# Designing a minibinder against the PpiC domain of SurA

Target, the PpiC domain of the chaperone SurA from Idiomarina loihiensis: QTEYRLAQILISADSNSSQAELEKAKERANTVLNLLDKGSDFADLAVRSSSGSAALDGGDLGWMTVNGMPTLFAEAVDGKSVGDVVGPIRSGIGFHILKVQD

Starting binder, 88 residues: EAERELRRRARREMREALQGMSREELLALYGAVVMALERLRASASSSSSSSPVHRLVRSVLAAAREYIALKFSEEELREAVRRARRRQ

The predicted pose of the binder on its target:
């Protein structure tokens, strides 16, 4: 019954986005990842940069079991440790950046 | 703080409500949610878009969008939006 507490930053690019829009969104996601790698606070970046549902709450998605999370997320965090950041992860709504909070 | 907890609870309730819906219902809802979010953004181009109610509604609709989008292919999502726009 393994549980993860995850946070998310979502950089929007929906399924109707042009190739140019997708590339810009990917570049924005990589910029955020670079800032995180340099030590920027994940919650602050979520508030400023995320289009996700939890953006105003620092990206916090709460506790989820491996079986209860989206398969895409479960695969991305498999084998990761607390503090690890993963991404960018492409979906039909954009590029996801996840942090394993606990 | 009370506002933050309300948003978190509302998002959880939305995800739980969606768990019992059929594949067809979820795709129809996805199209409607995308269009609703587009209209909220258009109507909120002014500074008044920062109201607590606006933040709550946007957060909950975004949670529905995310929940559904992570269960379906990009092509299925694209078709759902296309169908919703034809009904306008």
């Amino acid at each position: 019954q393994t549980e993860y507490r995850l946070a998310q930053i979502l950089i929007s690019a929906d399924s109707n986005s042009s190739q140019a829009e997708l590339e810009k969104a990917k570049e924005r996601a990589n910029t955020v990842l670079n800032l995180l790698d340099k030590g920027s606070d994940f919650a602050d970046l979520a508030v400023r940069s995320s289009s996700g549902s939890a953006a105003l709450d620092g990206g916090d998605l709460g506790w989820m079991t491996v079986n209860g999370m989206p398969t895409l997320f479960a695969e991305a965090v498999d084998g990761k440790s607390v503090g690890d950041v993963v991404g960018p992860i492409r979906s039909g709504i954009g590029f996801h950046i996840l942090k394993v909070q606990d | 703080e009370a506002e933050r907890e309300l948003r978190r609870r509302a998002r959880r309730e939305m995800r739980e409500a969606l768990q019992g819906m059929s594949r067809e219902e979820l795709l129809a809802l996805y199209g409607a949610v995308v269009m609703a979010l587009e209209r909220l953004r258009a109507s909120a181009s002014s500074s008044s878009s920062s109201s607590p109610v606006h933040r709550l509604v946007r957060s909950v609709l975004a949670a529905a969008r995310e929940y559904i989008a992570l269960k379906f292919s990009e092509e299925e999502l694209r078709e759902a939006v296309r169908r919703a726009r034809r009904r306008q």

The site combines a polar target loop carrying S53, D57 and D60, a hydrophobic patch around P70 and F73, and a turn running from R90 to I93. Binder helix 1 presents arginines to the aspartates, helix 3 runs past target S53, I93 and P70, and helix 4 reaches target R90 and N16. All structures and effects here are model predictions, plausible but untested by experiment.

## A62T + E66Y

A62T + E66Y is predicted to bind far more loosely than the starting design. Binder A62 rests on target S53, and E66 hydrogen-bonds to target Q8 and S53. The variant has no reliable bound structure, so the damage cannot be traced, though losing the glutamate's bonds is a plausible cause.

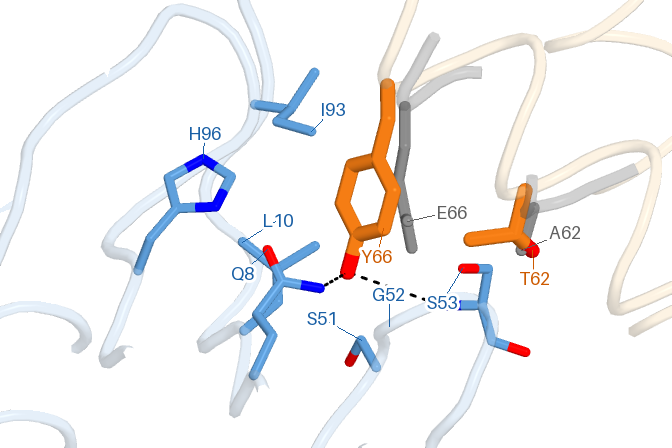
A62T and E66Y near target Q8, S53 and I93, with old side chains gray, new ones orange and target residues blue. Throughout, dashed lines are the polar contacts of just the one model drawn; the description keeps to bonds found in a majority of the models.

## A62L + R85L

According to the prediction, A62L + R85L binds better than the starting design, and both mutations are kept. Leucine 62 still packs against target S53, perhaps burying more surface than alanine. Position 85 gives up a marginal contact with target N16, and binder R15 now reaches target M64. Neither mutation can be credited alone.

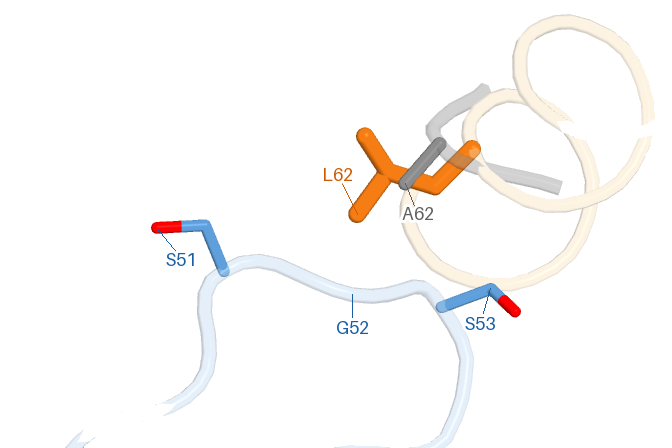
A62L beside target S51, G52 and S53.

## R11V + A63M + E74S

For predicted binding, R11V + A63M + E74S is highly detrimental. Valine loses all of binder R11's contacts, including a salt bridge to target D57 and a hydrogen bond to the D60 backbone. Serine 74 loses the salt bridge to target R90. Methionine 63, like alanine, only grazes target S53. The missing charge pairs probably matter most.

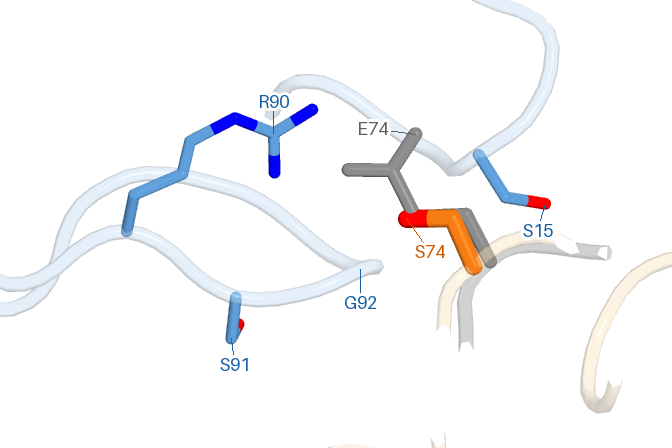
E74S near target S15, R90 and G92.

## A69L

A69L seems to diminish predicted affinity sharply. Both side chains pack on target I93, but with leucine, binder R65 loses I93, R4 its salt bridge to target D57, and R7 its contact with target L56. The extra bulk may push the binder out of position.

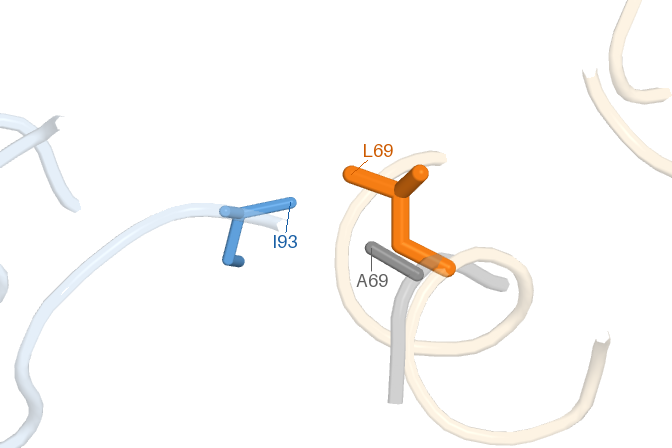
A69L against target I93.

## L70A

Compared with the best design so far, L70A produces tighter predicted binding and is kept. Leucine lies on target P70, F73 and H96. Alanine gives up H96 but adds target L72, including a backbone-to-backbone hydrogen bond. Binder Y67 also reaches target P70, and Q19 bonds to the target G68 backbone. The smaller side chain apparently lets the helix settle closer.

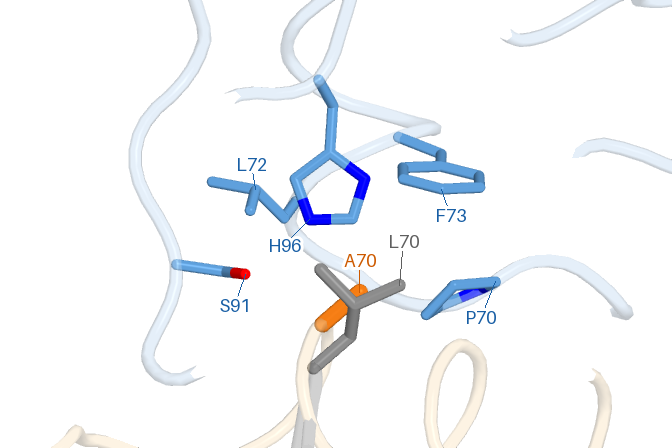
L70A among target P70, L72, F73 and H96.

## R4K + R65V + K71S

The R4K + R65V + K71S variant is expected to bind worse than the best design so far. Lysine 4 still touches target D57 but without arginine's salt bridge, and serine 71 largely withdraws from target P70. Valine 65 retains target I93. Either loss could contribute.

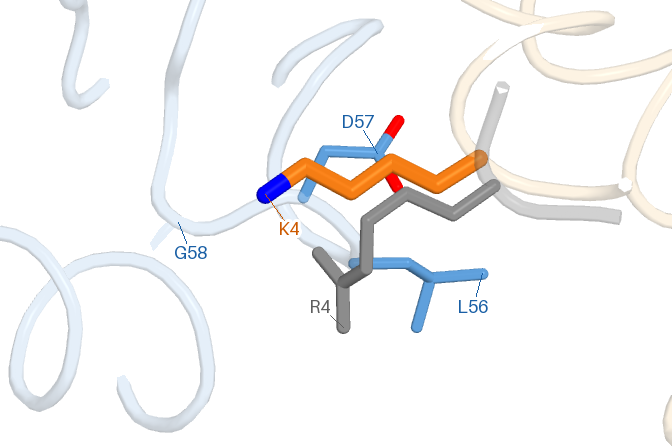
R4K near target L56 and D57.

## R15K + A70E + R78K

In the model, R15K + A70E + R78K is very damaging to binding. Lysine 15 loses target L61 and M64, and lysine 78 loses hydrogen bonds to target S15 and N16. Glutamate 70 keeps only target P70, forfeiting F73 and the L72 backbone bond. A charged group probably suits this hydrophobic patch poorly.

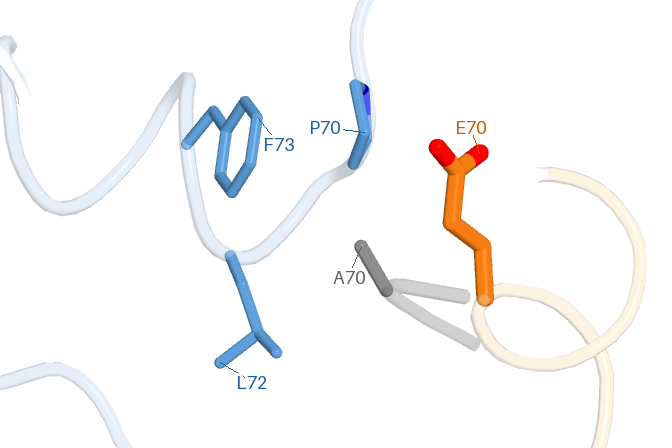
A70E near target P70, L72 and F73.

## R15W + A69I

R15W + A69I appears to weaken computed affinity greatly. Tryptophan trades arginine's bond to the target L61 backbone for broader packing on M64, P70 and F73. Isoleucine 69 stays on target I93, but binder E66 loses target G52 and I93, and A70 loses its backbone bond. As with A69L, crowding at position 69 is a likely cause.

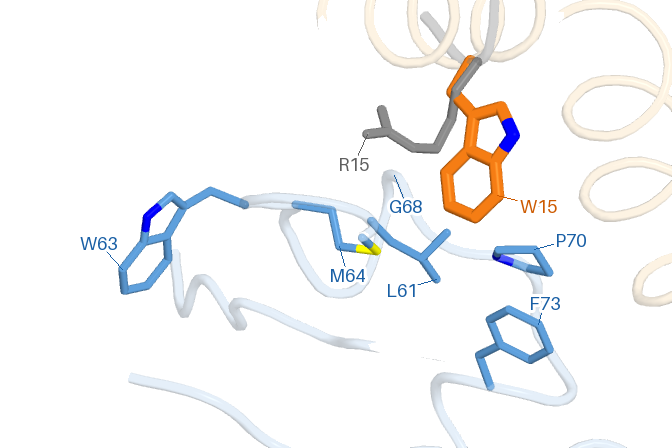
R15W near target L61, M64, P70 and F73.

## R11Y + R78Y

R11Y + R78Y gives much looser predicted binding than the best design so far. Tyrosine 11 bonds to the target S53 backbone but replaces neither the D57 salt bridge nor the D60 backbone bond. Tyrosine 78 only brushes target S15 and N16, where arginine hydrogen-bonds to both. Aromatic rings seem poor substitutes at these polar spots.

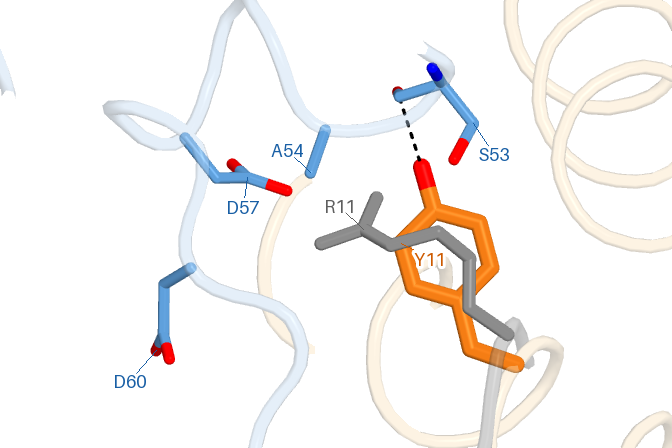
R11Y near target S53, D57 and D60.

## R7K + K71E + L77N

The model has R7K + K71E + L77N binding far worse than the best design so far. Lysine 7 loses target L56 and the D57 salt bridge, and asparagine 77 nearly leaves target G92. Glutamate 71 exchanges packing on target P70 for hydrogen bonds to T71, so the losses at binder positions 7 and 77 may be masking a useful change.

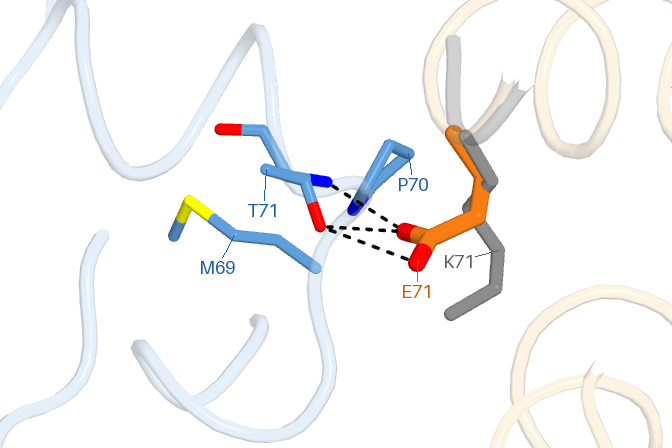
K71E beside target P70 and T71.

## R55Y + L77Q

As far as computed binding goes, R55Y + L77Q is detrimental. Tyrosine 55 packs on target L56 as arginine does. Glutamine 77 replaces leucine's packing on target G92 with a bond to its backbone, while binder K71 loses target P70 and R78 its bond to target N16. The new polar contact apparently does not compensate.

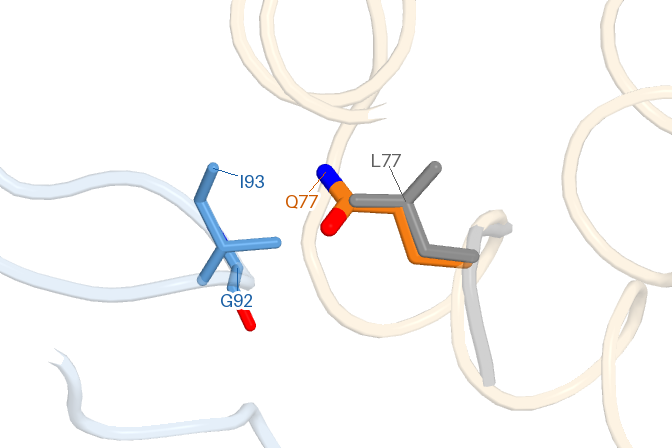
L77Q near target G92 and I93.

## R15K + R55K

R15K + R55K is predicted to diminish affinity. Lysine 55 keeps target L56, but lysine 15 only skims target L61 and M64, which arginine engages by a backbone hydrogen bond and packing, respectively. Positive charge alone seems insufficient at binder position 15.

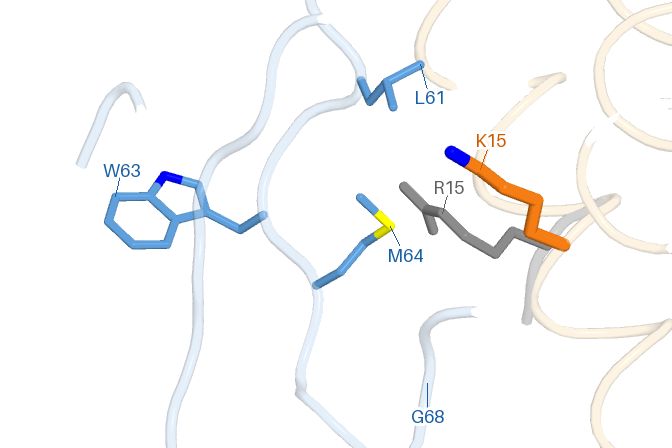
R15K near target L61 and M64.

## R7N + A70I

Against the best design so far, R7N + A70I produces far looser modelled binding. The short, neutral asparagine loses target L56 and D57. Isoleucine 70 covers the same target residues as alanine but lacks the L72 backbone bond, as leucine and glutamate do. Both mutations may contribute.

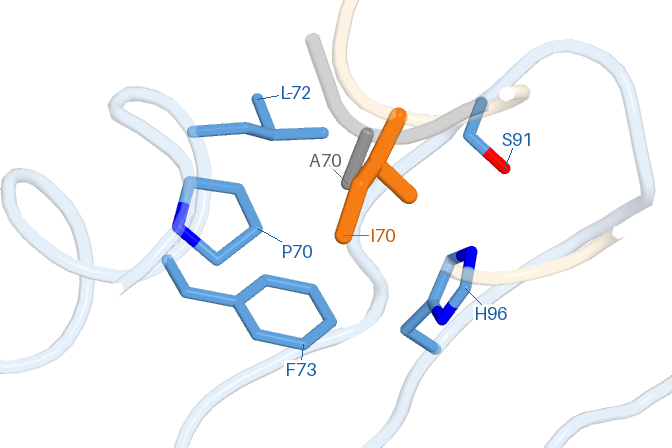
A70I among target P70, L72 and F73.

## R11K

According to the prediction, R11K binds much worse than the best design so far. Lysine keeps the salt bridge to target D57 and bonds to the S53 backbone, but loses the D60 backbone bond and the packing on S53 and A54. Arginine's broad guanidinium group probably bridges this loop in a way a single amine cannot.

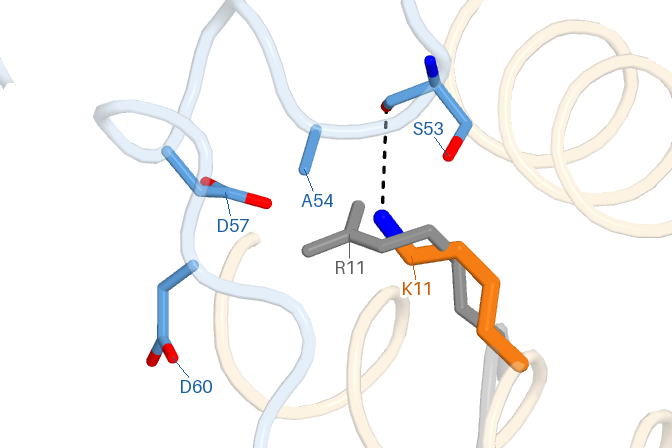
R11K near target S53, A54, D57 and D60.

## E1S + R15W + K71E

For predicted binding, E1S + R15W + K71E is beneficial, and all three mutations are kept. Tryptophan 15 gives up the target L61 backbone bond and extends its packing from M64 to P70 and F73. Glutamate 71 retains target P70 and adds hydrogen bonds to the T71 side chain and backbone. Position 1 has no stable contact either way. The earlier losses with W15 and E71 probably came from the accompanying mutations, though neither is tested alone.

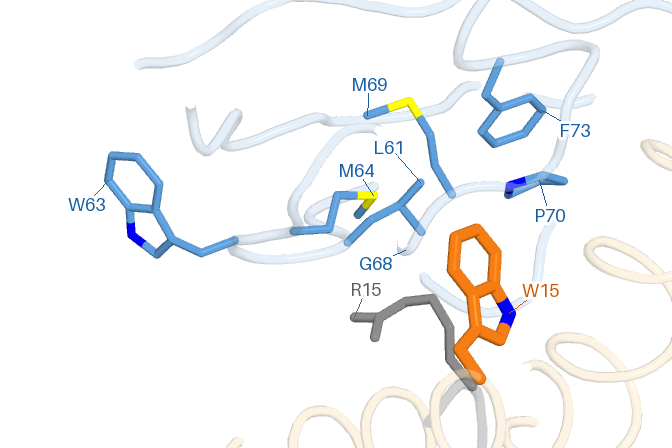
R15W near target M64, P70 and F73.

## R11K

On this updated design, R11K again seems to reduce predicted affinity, though less steeply. Lysine now packs on target S53 as well as bonding to its backbone and pairing with D57, but still misses A54 and the D60 backbone.

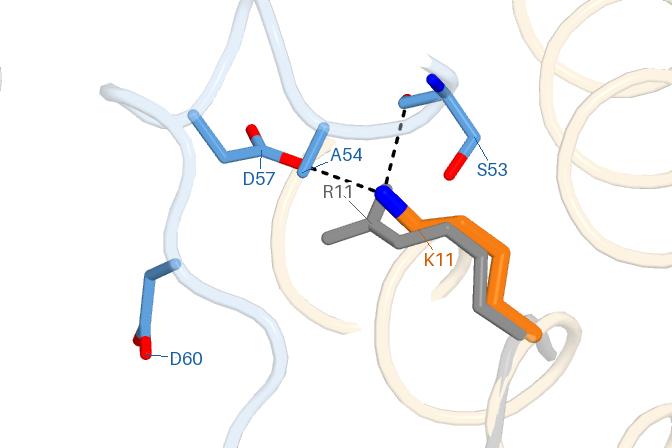
R11K beside target S53, D57 and D60.

## A63K

A63K yields much looser computed binding than the best design so far. Alanine only grazes target S53, and lysine adds just a glancing contact with target L61. Meanwhile, binder R11 loses its bond to the target D60 backbone, W15 loses target F73, and E71 its packing on target T71. The long, charged side chain may disturb its neighbours.

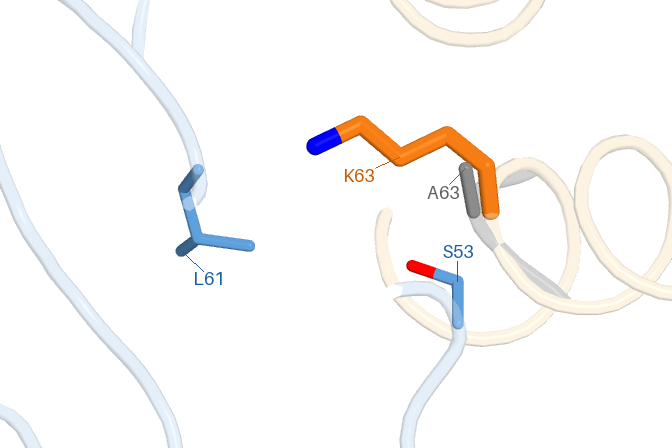
A63K near target S53 and L61.

## R11K + E66T

The R11K + E66T variant is predicted to bind far worse than the best design so far. Lysine 11 behaves as it does alone on this design. Threonine 66 touches only target F73, abandoning glutamate's hydrogen bonds to Q8 and S53 and its packing on G52 and I93. The loss exceeds that of R11K alone, which points to a real contribution from binder E66.

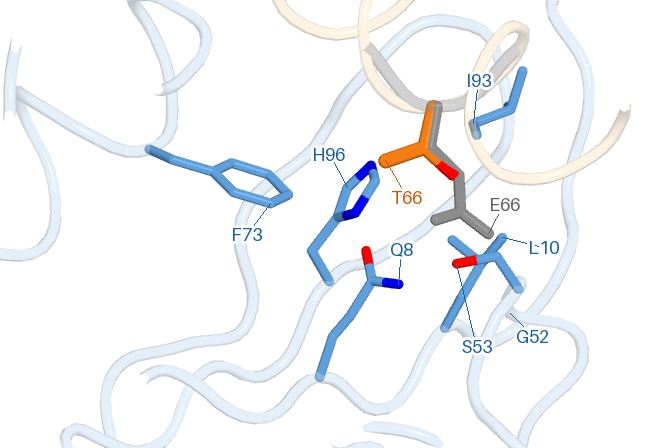
E66T near target Q8, S53, F73 and I93.

## The resulting design

The best design overall carries E1S, R15W, A62L, L70A, K71E and R85L. It is predicted to bind far better than the start, with a confidently modelled interface.

Its sequence: SAERELRRRARREMWEALQGMSREELLALYGAVVMALERLRASASSSSSSSPVHRLVRSVLLAAREYIAAEFSEEELREAVRRALRRQ

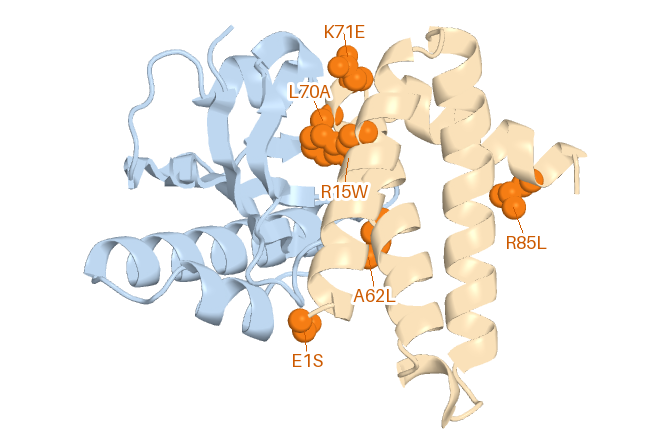
The final complex, with the target pale blue, the binder pale orange and side chains that differ from the start as orange spheres.

## What this target wants

The predictions favor two polar anchors in the binder: arginine at 11, spanning target S53, D57 and D60, and glutamate at 66, bonding to target Q8 and S53. Binder R7 pairing with target D57, E74 with target R90, L77 on target G92 and R78 at target S15 also look worth keeping, although they were changed only in combinations.

They favor alanine at binder positions 63, 69 and 70, where a close approach seems to count for more than added bulk. Tryptophan at 15 over target M64, P70 and F73, glutamate at 71 against target T71, and leucine at 62 on target S53 all belong to improved variants, without individual proof.

The changes the predictions disfavor are lysine in place of arginine, especially at binder position 11, the removal of salt bridges, and larger side chains at those three alanines, even when hydrophobic residues face a hydrophobic surface.